Mutating a nanobody against the Pseudomonas protease inhibitor Inh

The target is the protease inhibitor Inh from Pseudomonas.

Target sequence: MANSLLLLSPAQLAGNWTFYPQDDVDQACTVRLIAENRAFSPEVKCLQAWLGEVPKSWSPTPDGLFLMGNDGTDIVHMNRIEPGHYEVQLGAQRILVMVRANN

Starting nanobody, numbered sequentially along the chain: QVQLVESGGGLVQAGGSLRLSCAASGFTDPIVQMHWYRQAPGKEREWVAAILVEGGYTHYADSVKGRFTISRDNAKNTVYLQMNSLKPEDTAVYYCNVVVELPNGDLLAYWGQGTQVTVSA

Folding the sequences together gives this model.
């Protein structure tokens, strides 16, 4: 029998999140994740500088979430470090941080 | 009864290839994501690759992009990981993971038992 575990739901992950490069917190950008269609508020365009494209949708995973582009294009898997705090390594040395806003 | 059975692991020299398989059975809820994870000795389990059932969309960790390919059998609930250009740092237990959507909208993940991959220098 396989072991099972609930993922965080779209409703639990929805809301306002602040993204910033770990080495440049002044470039922070706050984006709303929308549960009903797993989309983003328009502020998500700020992420293009780091991701190379604008995310269009997201999906929960067992240990984080995907950010996806047009036509389901692969962008990144954000890894959960702890509740309200996700990270992904971009390239060799840069880390993109995603934290719950209005802390 | 839900079962996930990984196979295809083994010992291979650096530069070699292996193909892992994971047969998923007993699922009554729709599968929405299929993943591979790995855990090297003394390290935390890390995500490797995923395929999203809707759209057939694939995702990879940077450390494996261009070397590993995830795919699924359209007729069966079986997911594969083709691993090429293997390196000693790919040595790990590889775990299959399947995510289903429950009627209430919750996502539930199931984990396999793992298959050992050892890459010698």
């Amino acid at each position: 029998m396989a072991n099972s575990l609930l993922l965080l739901s779209p409703a639990q992950l929805a809301g306002n999140w602040t993204f910033y490069p770990q080495d440049d917190v002044d470039q922070a950008c706050t984006v709303r994740l929308i549960a009903e269609n797993r989309a983003f508020s328009p502020e998500v365009k700020c992420l293009q500088a780091w991701l190379g494209e604008v995310p269009k949708s997201w999906s929960p995973t067992p240990d984080g979430l995907f950010l996806m582009g047009n036509d389901g294009t692969d962008i990144v898997h954000m890894n959960r470090i702890e509740p309200g705090h996700y990270e992904v390594q971009l390239g060799a040395q840069r880390i993109l941080v995603m934290v719950r806003a209005n802390n | 009864q839900v079962q996930l059975v990984e196979s295809g692991g083994g010992l291979v020299q650096a530069g070699g290839s292996l193909r892992l398989s994971c047969a998923a059975s007993g699922f009554t809820d729709p599968i929405v994501q299929m993943h591979w994870y790995r855990q090297a000795p003394g390290k935390e389990r890390e995500w490797v690759a995923a395929i999203l059932v809707e759209g057939g969309y694939t995702h990879y960790a940077d450390s494996v992009k261009g070397r590993f390919t995830i795919s699924r059998d359209n007729a069966k609930n079986t997911v594969y990981l083709q691993m090429n250009s293997l390196k000693p740092e790919d040595t790990a237990v590889y775990y299959c993971n399947v995510v289903v959507e429950l009627p209430n909208g919750d996502l539930l993940a199931y984990w396999g038992q793992g298959t050992q991959v050892t890459v010698s220098a």

All structures and effects on binding described here are predicted by computation, and none is measured in the laboratory.

1. The L107I mutation in CDR3 is expected to reduce affinity. Leu107 forms a backbone hydrogen bond with the target's Leu7 and packs against Leu7 and Pro60. Isoleucine keeps the Leu7 interactions but loses Pro60, perhaps because branching nearer the backbone limits its reach. The starting design remains the incumbent, the best design so far.

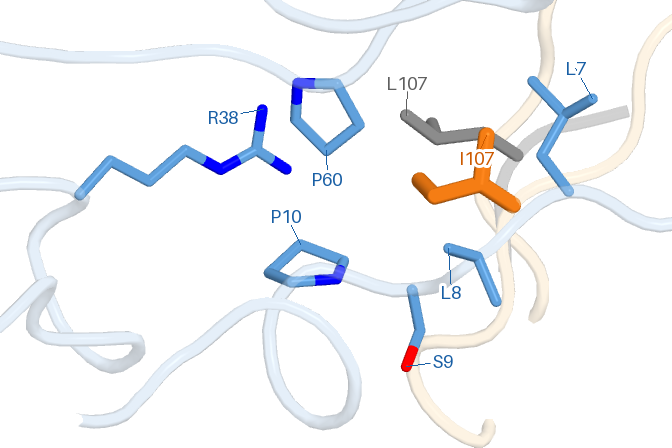
L107I near target Leu7 and Pro60, with the old side chain in gray, the new one in orange and target residues in blue. Throughout, dashed lines are the polar contacts of just the one model drawn; some don't hold up in repeat predictions, and the text doesn't count them.

2. With A109P in CDR3, predicted affinity falls. Ala109 hydrogen-bonds through its backbone to the target's Leu5 and touches Pro62. The mutant has no reliable modelled pose, but proline lacks an amide hydrogen and restricts the backbone, so it plausibly disrupts the pairing with Leu5. The mutation is dropped.

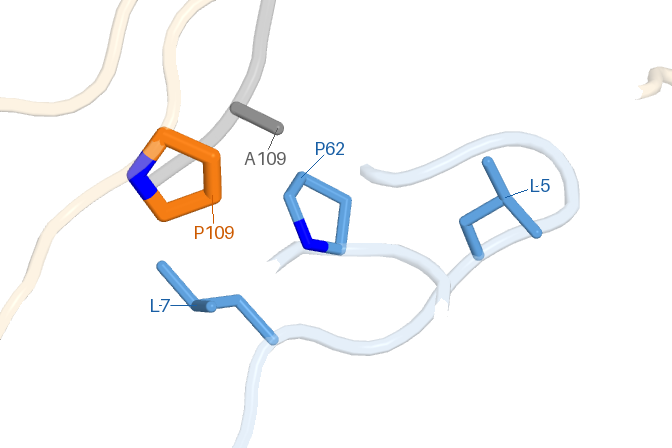
A109P beside target Leu5, Leu7 and Pro62.

3. The CDR1 mutant Q33K is predicted to bind much more weakly and is discarded. Gln33 hydrogen-bonds to the target's Ser59 and the backbone of Pro60. Its amide can both donate and accept hydrogen bonds, whereas charged lysine only donates. That mismatch is a possible cause, although the mutant's placement is uncertain.

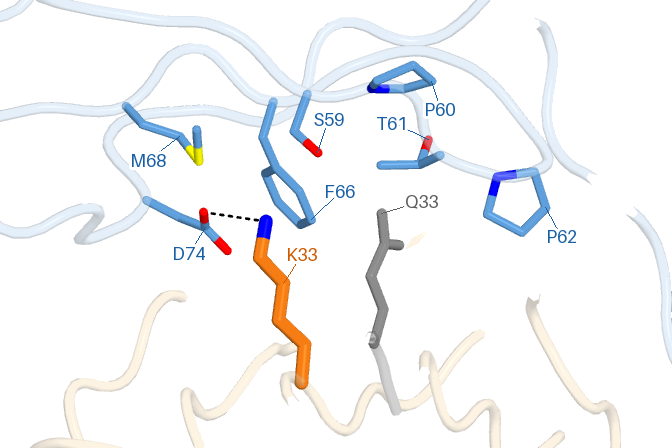
Q33K with target Ser59, Pro60 and their neighbors.

4. Predicted affinity decreases with L52D in CDR2. Leu52 rests against the target's Phe66, where aspartate would likely put a poorly solvated charge beside a nonpolar ring. The model cannot settle on a binding arrangement, and leucine stays.

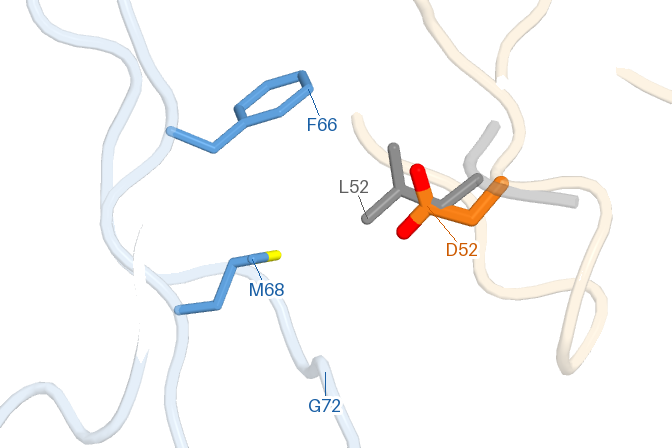
L52D near target Phe66, Met68 and Gly72.

5. T58S in CDR2 leaves predicted affinity essentially unchanged. Threonine and serine both only graze the target's Asp74, so the missing methyl group probably matters little. Nearby, the nanobody's His59 loses contact with target Met68 at no evident cost. The incumbent stands.

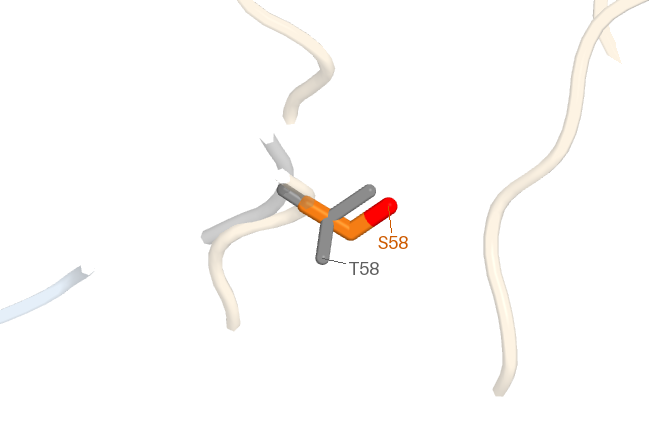
T58S, with no target residue close enough to be drawn.

6. The CDR3 mutant D106E is predicted to bind about as well as the incumbent. Asp106 brushes the target's Leu6 and Ser9, while the longer glutamate packs against Leu6. A charged side chain may gain little from lying against leucine, and aspartate is retained.

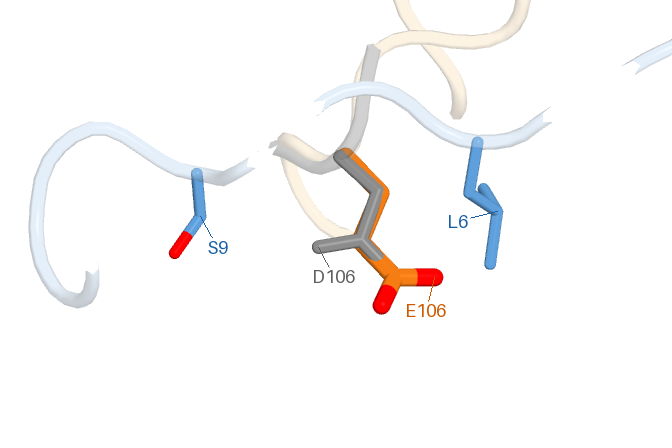
D106E beside target Leu6 and Ser9.

7. Q33R is expected to reduce affinity and is set aside. No dependable pose shows what becomes of the hydrogen bonds to target Ser59 and Pro60. Arginine, like lysine, is long, positive and unable to accept a side-chain hydrogen bond, which suggests that this site prefers the shorter, neutral amide.

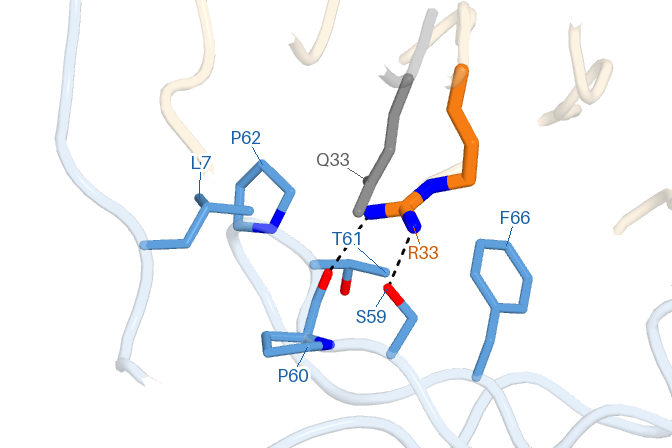
Q33R near target Ser59, Pro60 and Pro62.

8. When Y57R in CDR2 is combined with L107P, predicted affinity falls sharply. Tyr57 lies across the target's Asp71, Gly72 and Thr73, and Leu107 pairs with the backbone of target Leu7. Losing the aromatic ring or placing proline in a paired backbone could each do harm. The pose is unresolved and the effects cannot be separated, so neither mutation is kept.

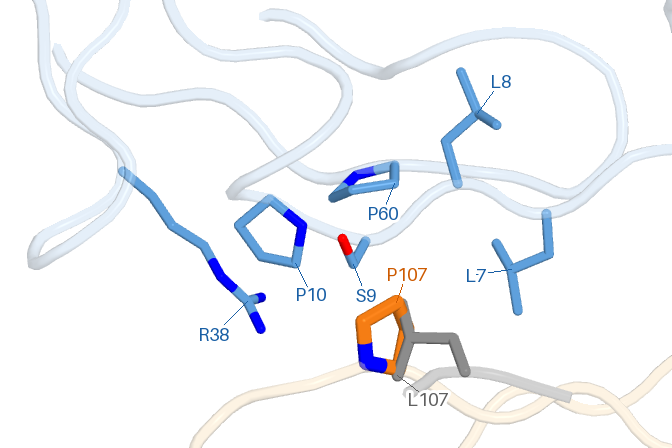
The L107P mutation of this pair, near target Leu7 and Pro60.

9. A109G is predicted to bind more tightly and becomes the incumbent. Glycine preserves the backbone hydrogen bond to the target's Leu5 but gives up alanine's contact with Pro62. The contacts alone do not explain the gain. The methyl group may crowd the site, or the backbone may benefit from extra freedom, and either idea also fits the proline result.

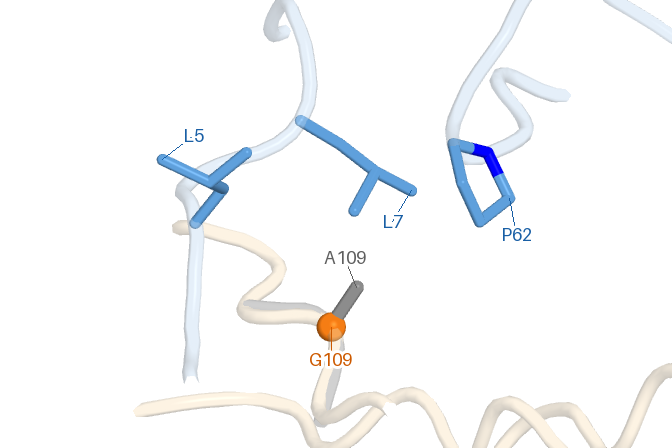
A109G with target Leu5, Leu7 and Pro62.

10. Together, D106F and Y110L in CDR3 are expected to reduce affinity greatly, and both are discarded. Asp106 has only glancing contact with the target's Leu6, whereas Tyr110 packs against Ala2 and Ser4. Leucine may cover that surface poorly, or phenylalanine may disturb the loop. The mutant cannot be placed reliably, and the cause remains open.

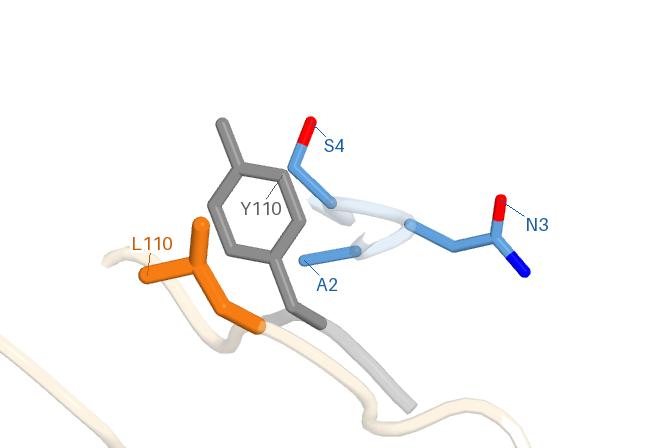
The Y110L mutation of this pair, beside target Ala2, Asn3 and Ser4.

11. Predicted affinity rises with L107W and L108R, and both join Gly109 in the new incumbent. Trp107 keeps leucine's backbone bond to target Leu7 and its packing on Leu7 and Pro60, while its broad ring also reaches Ser9, Pro10 and Arg38. Arg108 still packs on the target's Ser4 and Leu6, losing Leu5 but adding a hydrogen bond to Ser4. Either mutation, or both, could supply the gain.

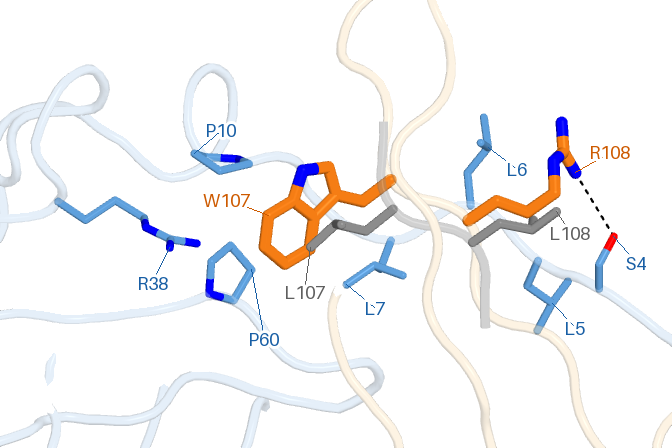
L107W and L108R among target Ser4, Leu6, Leu7, Pro10, Arg38 and Pro60.

12. Y57H is expected to enhance affinity and is carried forward. In the incumbent, Tyr57 hydrogen-bonds to the backbone of target Asp71 and packs on Asp71 and Gly72. Histidine keeps the bond and packs on Gly72 and Thr73. Its smaller polar ring may fit this loop better, although so modest a shift in contacts is not a full explanation.

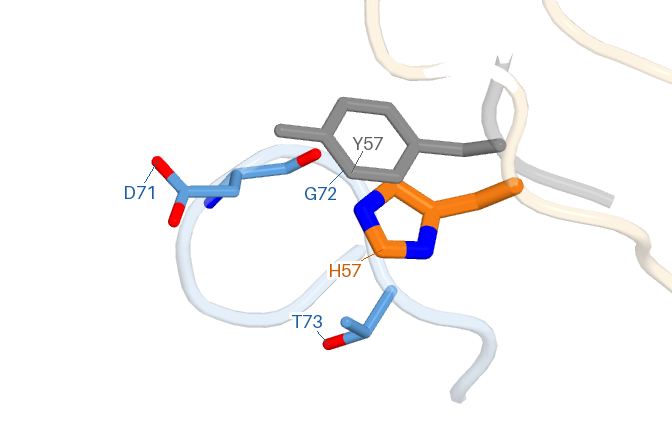
Y57H against target Asp71, Gly72 and Thr73.

13. R108I makes little difference to predicted affinity, so arginine stays. Isoleucine packs on the target's Leu6 but loses both the hydrogen bond and the packing at Ser4. Elsewhere, the nanobody's Asp106 gains contact with Leu6, and Trp107 leaves target Ser9. Arginine's hydrogen bond thus seems dispensable, which hints, without proving it, that tryptophan drives the gain in mutant 11.

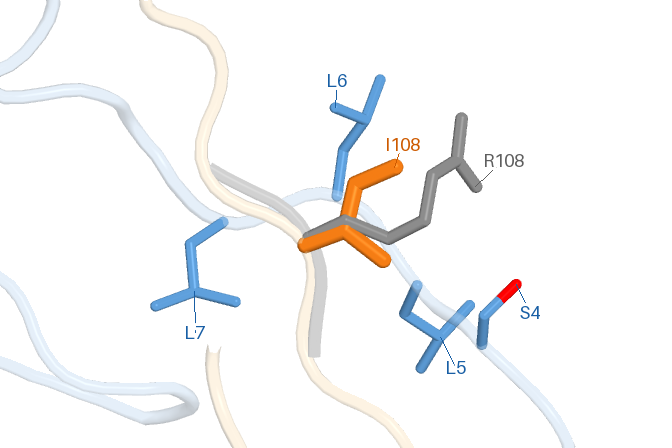
R108I along target Ser4, Leu5, Leu6 and Leu7.

14. The reversion G109A is predicted to bind more weakly, and glycine is retained. Alanine keeps the backbone bond to target Leu5 and regains Pro62, while the nanobody's His57 picks up contact with target Asp71. The result agrees with mutant 9 and shows that added contact need not be favorable.

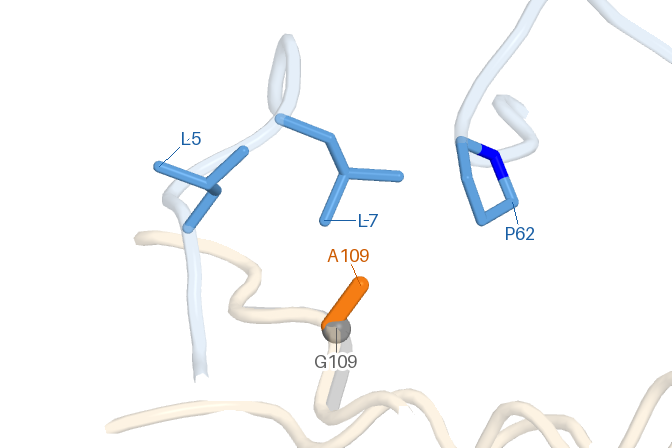
G109A near target Leu5, Leu7 and Pro62.

15. Predicted affinity decreases steeply with H59Q in CDR2. His59 packs on the target's Phe66, Met68 and Asp74, and hydrogen-bonds to Asp74 and the backbone of Gly72. Glutamine loses the Met68 contact and the Asp74 bond, and the nanobody's His57 shifts its packing from target Thr73 to Asp71. Histidine, which is kept, probably suits this mixed surface by combining a flat ring with well-placed polar atoms.

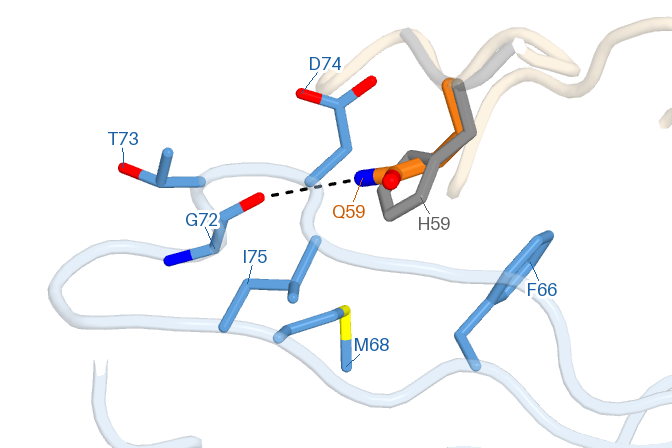
H59Q among target Phe66, Met68, Gly72 and Asp74.

16. The Y110S mutant is predicted to bind far more weakly and is not adopted. Tyr110 packs on the target's Ala2 and Ser4, while serine makes no lasting contact. The nanobody also loses Gln1's packing on target Met1, Val2's backbone bond to Ala2 and His57's contact with Thr73. The ring may therefore hold the target's N-terminus in place, a reading consistent with mutant 10, in which it is also removed.

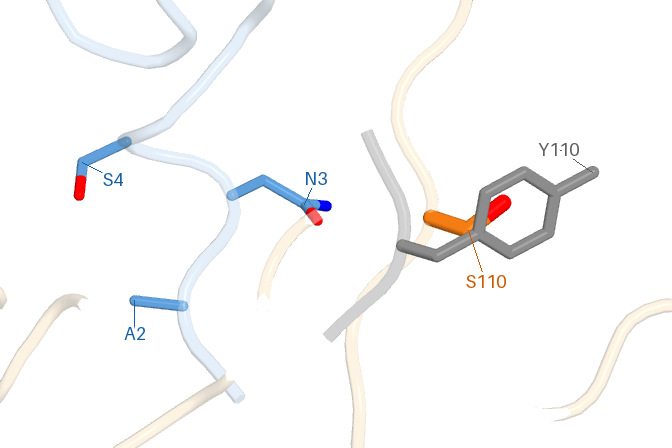
Y110S beside target Ala2, Asn3 and Ser4.

The best design carries Y57H, L107W, L108R and A109G. It is predicted to bind much more tightly than the starting nanobody, and its interface is modelled with confidence.

Final sequence: QVQLVESGGGLVQAGGSLRLSCAASGFTDPIVQMHWYRQAPGKEREWVAAILVEGGHTHYADSVKGRFTISRDNAKNTVYLQMNSLKPEDTAVYYCNVVVELPNGDWRGYWGQGTQVTVSA

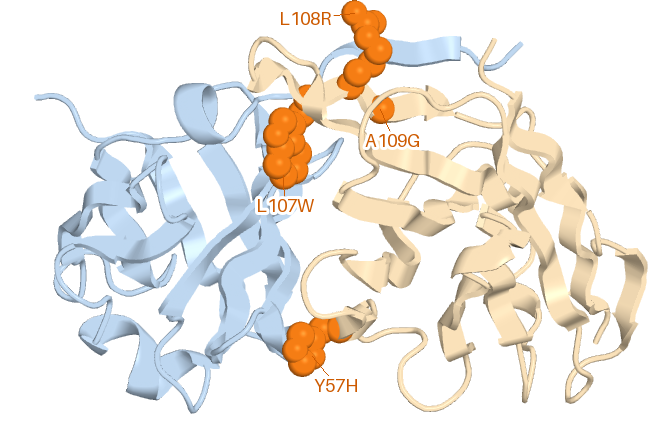
The final complex, with the target in pale blue, the nanobody in pale orange and the side chains that differ from the start as orange spheres.

The predictions favor a binder that pairs its backbone with the target's N-terminal strand, as Trp107, Gly109 and Trp111 do with Leu7, Leu5 and Asn3. Along this stretch they favor glycine at 109, tyrosine at 110 and probably a broad aromatic at 107 that reaches target Pro10, Arg38 and Pro60. Position 108 accepts arginine or isoleucine, and the conservative changes at 58 and 106 matter little.

Elsewhere, they favor a neutral amide at nanobody position 33 for target Ser59 and Pro60, a hydrophobic side chain at 52 against Phe66, and histidines at 57 and 59 for the target's Asp71 to Asp74 segment. The nanobody's His35, Tyr37, Trp47, Ala50 and Val99 also line the interface but remain untested. The predictions argue against proline in the paired backbone, isoleucine at 107, even a methyl group at 109, positive charge at 33, negative charge at 52, and loss of the rings at 59 and 110.